User: A lone histidine stands out among the methionines and prolines on one face of the copper chaperone PCu(A)C from a Moraxellaceae bacterium. I have this target and a nanobody, each numbered sequentially along its chain.

Target: MTGGMMGFKRGMWMLVMLLPLSVQAAGNDVPPVQVMSAWVPEPPSVSRNAAAYVTVLGGGQNDILLGATSPVAEVVELHETSVAGGVLRMRPVATLPVSARQRIEFSPGGLHFMLINLSKPLRVGEKVPLELRFEKSGRIRTEAEVRSLPPAPAAGAEDMHHHSHH

Starting nanobody: EVQLVESGGGLVQAGGSLRLFCAASGFTVVLYYMAWLRQAPGKRREWVALIDDTGMIIYADSVKDRFTISRDNAKNTVSLQMNSLKPEDTAIYFCARVKGDDVILWGQGTQVTVSS

Computed backbone of the complex, before any changes:
């Protein structure tokens, strides 16, 4: 009778190998960073660039935003605009620290992504894929809705006799 | 040759409105960062409003909710609608093309005088 010894050995080792499932460490994951409220103001149709805004919520540990990508743009850069003492400053930001549970809201006049060299025009109602890369939380995908710019405040609201010039 | 020509300045009573215009030649305004700056007598120049090629708009706190920057691609112009004007808004207003912190090009300016 050939083969009885081989079946016994393999059966034993196969059962032992099934016991060490990837149970170790899986239940101790630190909550990742969350990315939400992503949107893009509709750029002018002739423009090759767009801005994108997100809200970043820090997770269970300190993290770092290292960069972002989008299939609709050749390059995505993080930029910051600030005004202090009547001086406008605009600079690229290589990385963005995100403290545990910190809320960071991107906005005009603050942090934003520049979507550089768009592959196609963006129109209101479209969804723009964004992928943010974090040091600890890894790659987080979101979709930014293209929105119309907020309407300008009504001109001459306090005086109806003044007219706009062309 | 590239230039910016401002217009629409003048004398207005406090609480009134004015609209400034900036006509650009030699380049397309919608593709660049464009700004309004102002300089009051005895004060440093300060930026007032900015609009960029992505549609991002930024206002100085002192004019937020009273002033509106806009542009017209067909006319190649940038405008500044100024409402609820105050004597403190009295200044020479300049249209500018900017890059980062730097003014690359600006016009001769237009005087706005707000009387009490």
């Amino acid at each position: 009778m050939t083969g009885g010894m081989m079946g016994f050995k393999r059966g034993m080792w196969m059962l032992v190998m099934l016991l060490p499932l990837s149970v170790q460490a899986a239940g101790n994951d630190v909550p990742p960073v969350q990315v939400m409220s992503a949107w893009v103001p509709e750029p002018p149709s002739v423009s090759r660039n767009a801005a994108a805004y997100v809200t970043v919520l820090g997770g269970g540990q300190n993290d770092i935003l290292l960069g972002a990508t989008s299939p609709v743009a050749e390059v995505v850069e993080l930029h910051e605009t600030s005004v202090a003492g009547g001086v406008l400053r605009m600079r690229p930001v290589a990385t963005l620290p995100v403290s545990a549970r910190q809320r960071i809201e991107f906005s005009p006049g603050g942090l934003h992504f520049m979507l550089i060299n768009l592959s196609k025009p963006l129109r209101v109602g479209e969804k723009v894929p964004l992928e943010l890369r974090f040091e600890k939380s890894g790659r987080i995908r979101t979709e930014a809705e293209v929105r119309s710019l907020p309407p300008a405040p009504a001109a001459g609201a306090e005086d109806m006799h003044h007219h706009s010039h062309h | 040759e590239v230039q910016l020509v401002e217009s629409g300045g003048g004398l207005v009573q406090a609480g009134g409105s004015l609209r400034l215009f900036c006509a650009a030649s030699g380049f397309t305004v919608v593709l660049y960062y464009m700004a309004w700056l102002r300089q009051a007598p005895g004060k440093r120049r300060e930026w007032v409003a900015l609009i960029d090629d992505t549609g991002m708009i930024i206002y100085a706190d002192s004019v937020k909710d009273r002033f509106t920057i806009s542009r017209d691609n067909a006319k190649n112009t940038v405008s500044l609608q100024m409402n609820s004007l105050k004597p403190e808004d009295t200044a020479i207003y300049f249209c500018a093309r900017v890059k980062g912190d730097d003014v690359i090009l600006w016009g001769q300016g237009t005087q706005v005088t707000v009387s009490s």

How should I read the effects of mutating the nanobody?

Model: As predictions, since both the structures and the changes in binding come from a computational model rather than from measurement. Each mutant is compared with the working design, the best so far.

User: Is L31M/I57Y/I58Y favourable or unfavourable for binding?

Model: Unfavourable, the model predicts. It puts methionine in CDR1 and bulky aromatics in CDR2. Neither the starting nanobody nor this mutant docks reliably, so contacts cannot explain the difference.

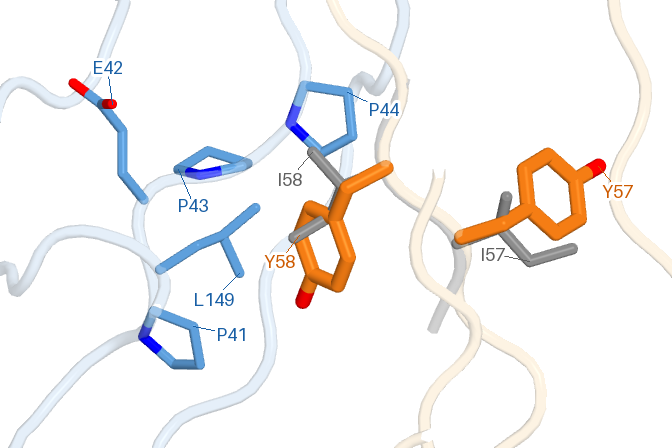
I57Y and I58Y with target P41, P44 and L149, showing old side chains in gray, new ones in orange and target residues in blue. Dashes in these pictures mark polar contacts in a single prediction; the discussion ignores those that don't recur across predictions.

User: Is T54L an upgrade or a downgrade?

Model: A predicted downgrade. Leucine makes this CDR2 position larger and more hydrophobic, but the placement on the target stays uncertain.

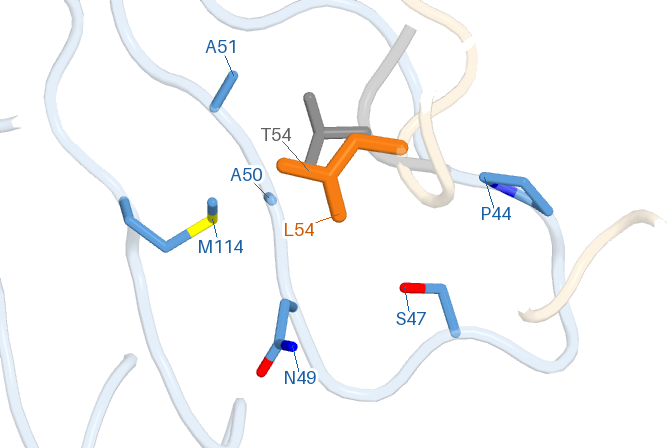
T54L with target N49, A50, A51 and M114.

User: Which binds more strongly, T54V/M56W/D101W or the working design?

Model: The working design, as modelled. Tryptophans in CDR2 and CDR3 offer broad nonpolar surfaces, yet the mutant finds no dependable fit.

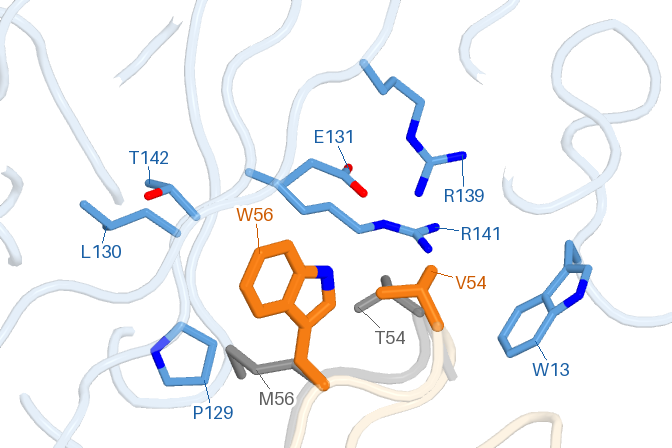
M56W and T54V with target W13, E131 and R141, the old binder overlaid on the new pose.

User: Does Y33F/T54Q/G100V favour binding?

Model: No, it is predicted to be unfavourable. CDR1 loses a hydroxyl, CDR2 gains an amide and CDR3 gives up a flexible glycine. With the docking unresolved, I cannot single out a cause.

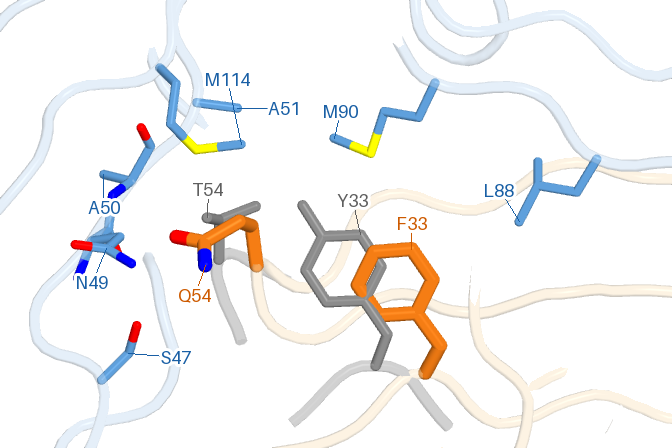
T54Q and Y33F with target N49, L88, M90 and M114.

User: Would D53I/G55E/D101S be a step up or down?

Model: A step down in predicted binding. It removes aspartates from CDR2 and CDR3 and adds a glutamate to CDR2. Rearranging the charges yields no trustworthy interface.

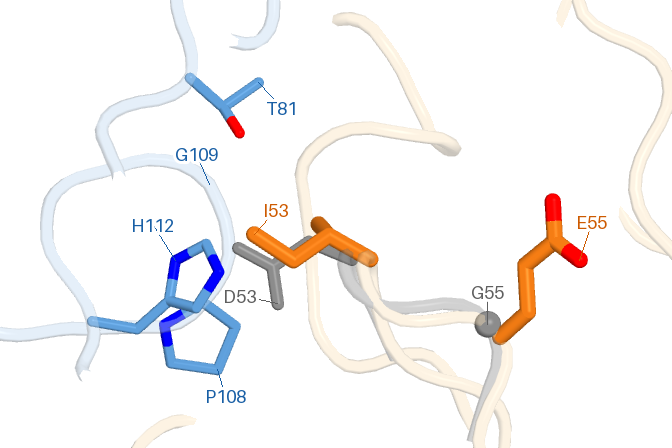
D53I and G55E with target T81, P108 and H112, the old binder overlaid on the new pose.

User: How does T54L/G55Y/M56A/I58F rank against the working design?

Model: The working design is expected to bind more strongly. This mutant rebuilds much of CDR2 with aromatic and aliphatic side chains, but where the loop lands remains unclear.

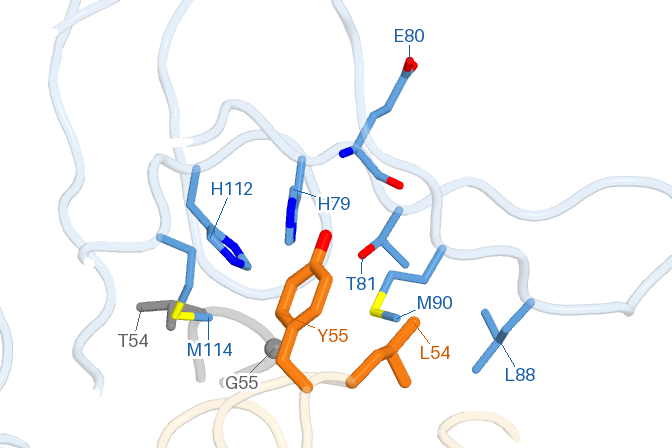
T54L and G55Y with target H79, M90, H112 and M114, the old binder overlaid on the new pose.

User: Is M56S favourable or unfavourable?

Model: Unfavourable in the prediction. A long, nonpolar CDR2 side chain becomes short and polar. That suggests the methionine is useful, though there are no reliable contacts to show how.

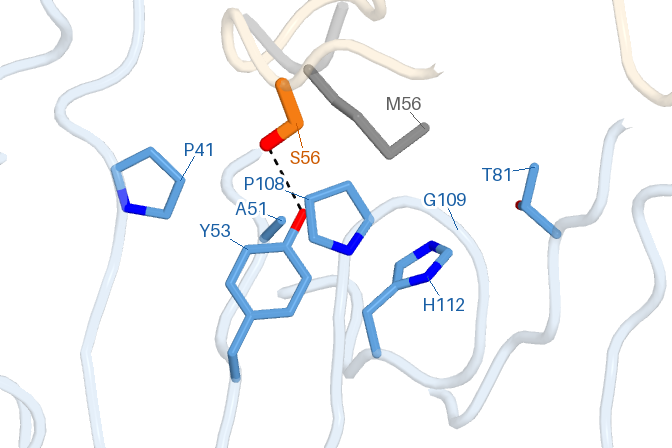
M56S with target A51, Y53, P108 and H112.

User: Upgrade or downgrade for T54D?

Model: A computed downgrade. It adds a negative charge beside the binder's D52 and D53. Crowded acids might strain the loop, but without a settled pose that is a guess.

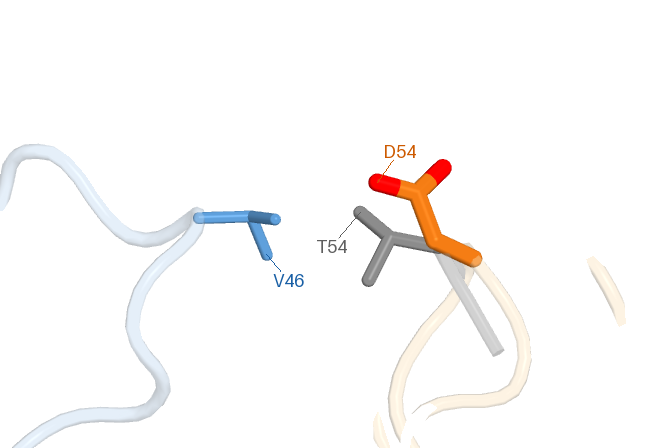
T54D with target V46, the old binder overlaid on the new pose.

User: Between D101W and the working design, which is stronger?

Model: The working design, by prediction. Replacing this small CDR3 acid with a large ring is unfavourable on its own, and the binding geometry is too uncertain to say why.

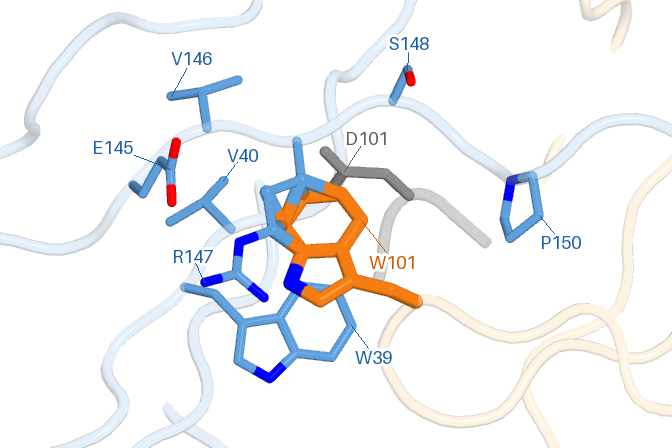
D101W with target W39, E145 and R147, the old binder overlaid on the new pose.

User: Does G55L help or hurt binding?

Model: It is predicted to hurt. Leucine adds bulk and restricts the CDR2 backbone, and no credible interface emerges.

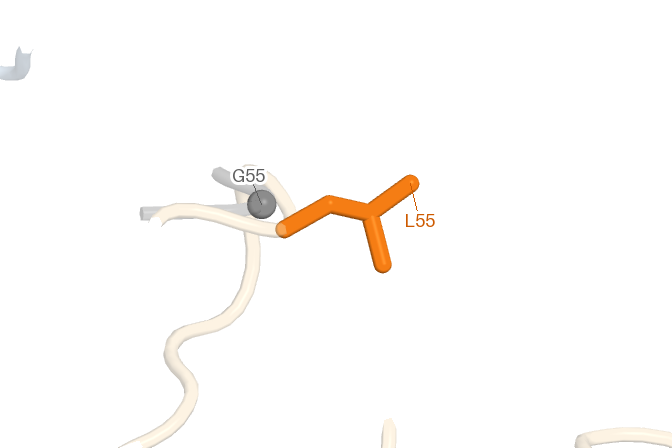
G55L with the old binder overlaid on the new pose and no target residue near enough to draw.

User: Is L31M/D53Y/G100R an upgrade or a downgrade?

Model: A downgrade, as modelled. Alongside the CDR1 methionine, it trades a CDR2 acid for an aromatic and adds positive charge to CDR3. No clear contacts account for the result.

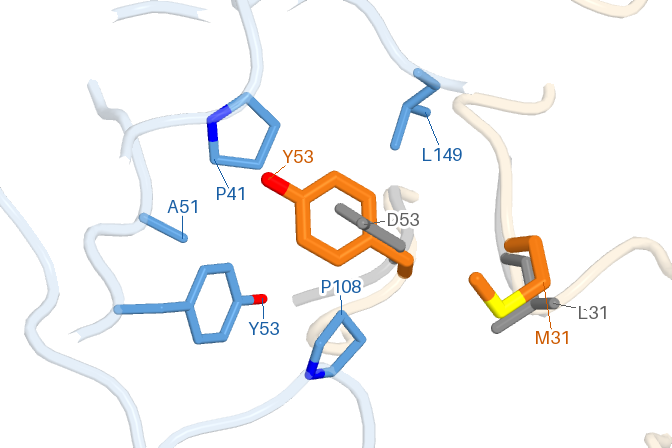
D53Y and L31M with target P41, Y53 and L149, the old binder overlaid on the new pose.

User: Rank L50K/G100D/D101E against the working design.

Model: The working design has the stronger predicted binding. A lysine at the start of CDR2 and a more acidic CDR3 leave the docking ambiguous, so the starting sequence stays in place.

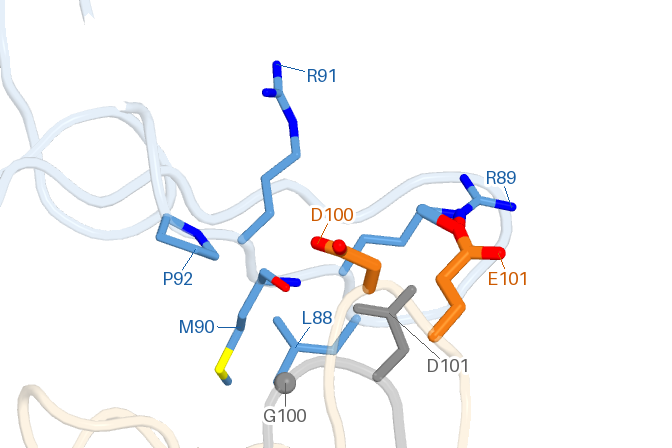
D101E and G100D with target L88, R89, M90 and R91.

User: Is T54M/G55Q/I57L favourable or unfavourable?

Model: Favourable, the model predicts, and it becomes the working design. CDR2 now has a defined seat. The binder's M54 lies against target N49, A50, A51 and M114, while its Q55 and L57 both rest on target L149.

Methionine is long and unbranched, so it may mould itself to this largely nonpolar patch better than the leucine, valine or polar residues tried there. The mutations arrive together, however, so none can take the credit alone.

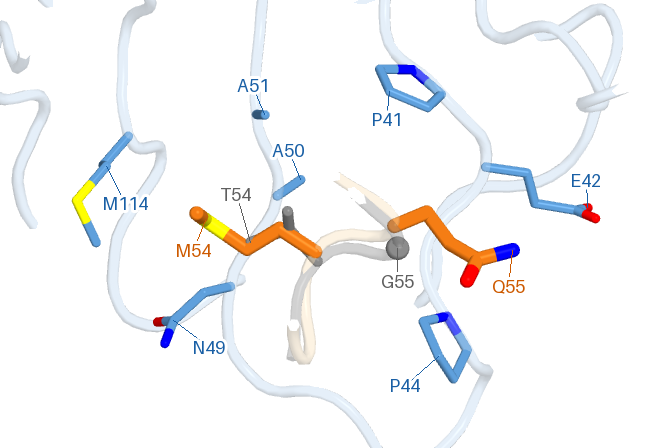
T54M and G55Q with target P41, N49, A50, A51 and M114.

User: Is D52T a step up or down?

Model: A large step up in predicted binding, and it is carried forward. The contacts do not explain it: neither residue at this CDR2 position touches the target consistently, and the binder's D53 even loses a hydrogen bond to target N49. Perhaps removing a charge that is costly to bury, or that repels the neighbouring aspartate, helps the loop settle.

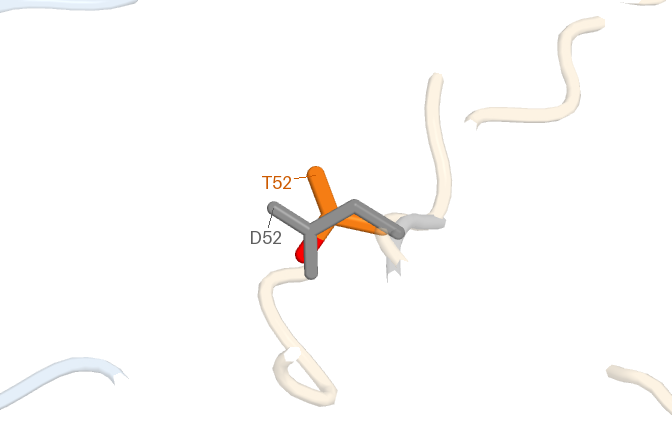
D52T, with no target residue near enough to draw.

User: Which binds more strongly, Y33P/M54V/Q55G/V98T or the working design?

Model: The working design, according to the model. In CDR1, proline gives up the contact that Y33 makes with target M90. In CDR2, the shorter V54 no longer reaches target A51, and G55 only grazes target P44 and L149, where glutamine sits firmly against L149. In CDR3, T98 loses a faint touch on target L88.

The binder's L50 does settle against target L88, but that apparently cannot offset the thinner packing elsewhere.

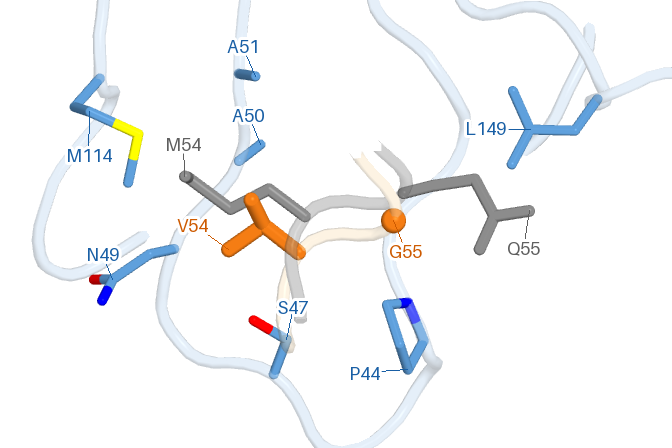
M54V and Q55G with target P44, A51, M114 and L149.

User: Does Y32N/L50V/V98A/K99R help or hurt?

Model: It is predicted to help, and becomes the working design. Binder positions 32 in CDR1 and 99 in CDR3 make no lasting contact before or after. V50 keeps a light touch on target L88 but loses those on T81 and M90, and A98 no longer brushes L88.

The gain in contact comes at the binder's unchanged D101, which now meets target R89 and hydrogen bonds to the backbone of M90. Meanwhile, framework W47 loses its packing against target V83 and G86. Smaller side chains may let CDR3 move closer, though no mutant isolates the cause.

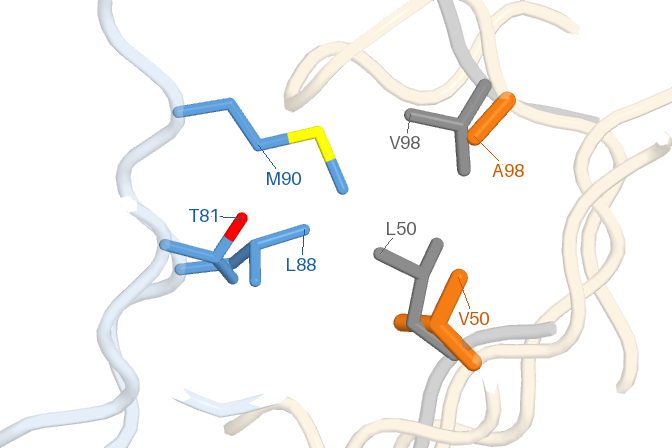
L50V and V98A with target T81, L88 and M90.

User: Is V30T/Y59S/G100D/D101Y an upgrade or a downgrade?

Model: A large predicted downgrade. T30 in CDR1 still meets target P44, and S59 in CDR2 still skims target V83. In CDR3, D100 loses the glycine's light contacts with target L88 and M90. Y101 keeps the contact with target R89 and the hydrogen bond to the M90 backbone, but shifts its packing from L88 to M90. Framework W47 regains target G86.

Such modest shifts explain the drop only partly. The loop may need glycine's flexibility, or an acid placed right beside the target's arginine.

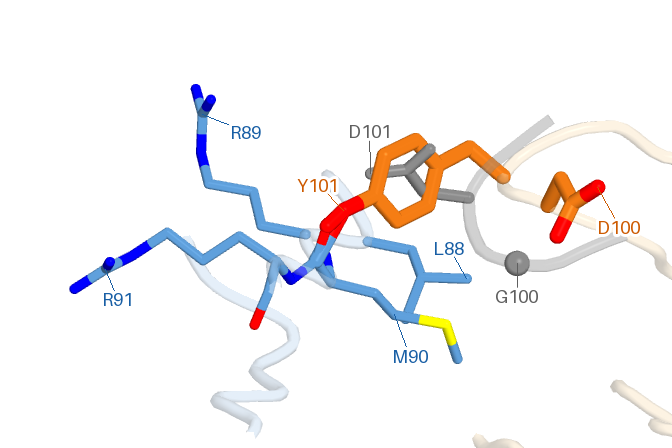
D101Y and G100D with target L88, R89, M90 and R91.

User: How does L31V/D53T/Q55L/I58V rank against the working design?

Model: The working design is predicted to bind far more strongly. V31 in CDR1 keeps its contact with target V46, but CDR2 loosens. T53 merely brushes target P44 and S47, losing the backbone hydrogen bond that D53 makes with S47. L55 holds target L149 but loses P41, and the shorter V58 holds target T81 but loses P108.

The binder's M56 also moves from target A51 to T81, and W47 regains target V83 and G86. Even similar-looking substitutions, taken together, seem to unseat this loop.

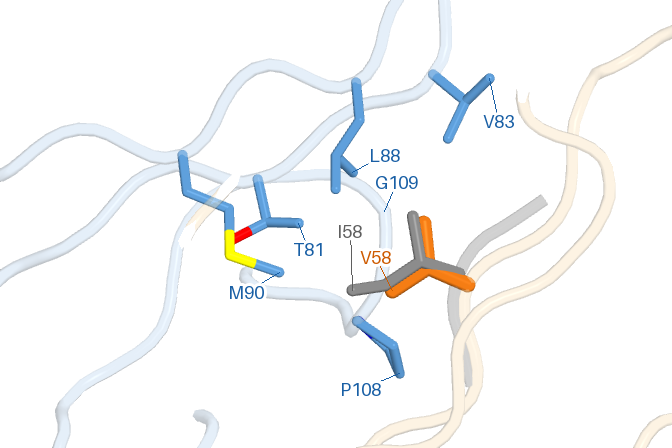
I58V with target T81, V83, P108 and G109.

User: Which design is best overall?

Model: The one carrying Y32N/L50V/D52T/T54M/G55Q/I57L/V98A/K99R. Its predicted binding is far better than the start's, and its interface is modelled with confidence.

Final nanobody: EVQLVESGGGLVQAGGSLRLFCAASGFTVVLNYMAWLRQAPGKRREWVAVITDMQMLIYADSVKDRFTISRDNAKNTVSLQMNSLKPEDTAIYFCARARGDDVILWGQGTQVTVSS

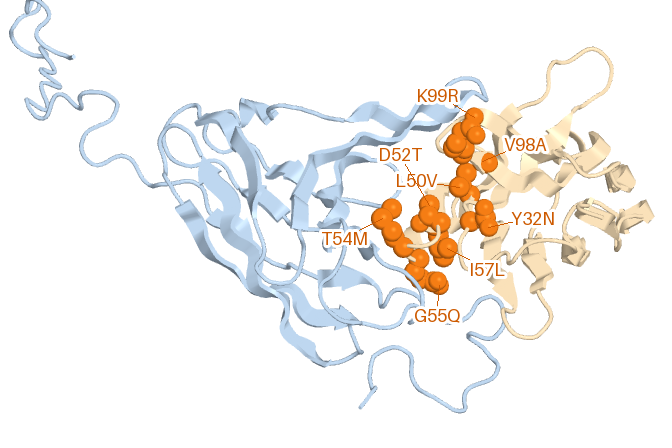
The final complex, with the target pale blue, the binder pale orange and side chains that differ from the start as orange spheres.

User: What does this target want from a binder?

Model: The predictions favour a mostly nonpolar CDR2 fitted across the target's strands. That means a flexible methionine at binder position 54 against target N49 to A51 and M114, and another at 56 against target A51, P108 and H112. Glutamine at 55 reaches target P41 and L149, leucine at 57 also covers L149, and isoleucine at 58 spans target T81 and P108. Aspartate at 53 makes the bond with target S47, while position 52 prefers threonine to aspartate, the clearest gain from a single mutation.

Around that core, the binder's V30, L31 and Y33 provide hydrophobic contact with target P44, V46 and M90, respectively. Binder D101 engages target R89 and the M90 backbone, with small residues at 50, 98 and 100 possibly making room. The framework contributes too: W47 lies against target V87 and L88 and forms a backbone hydrogen bond with G86.

The predictions argue against shortening the contacting CDR2 side chains, adding bulky aromatics to that loop or position 101, and replacing G100. Most of those mutations come in combinations, so these cautions are tentative.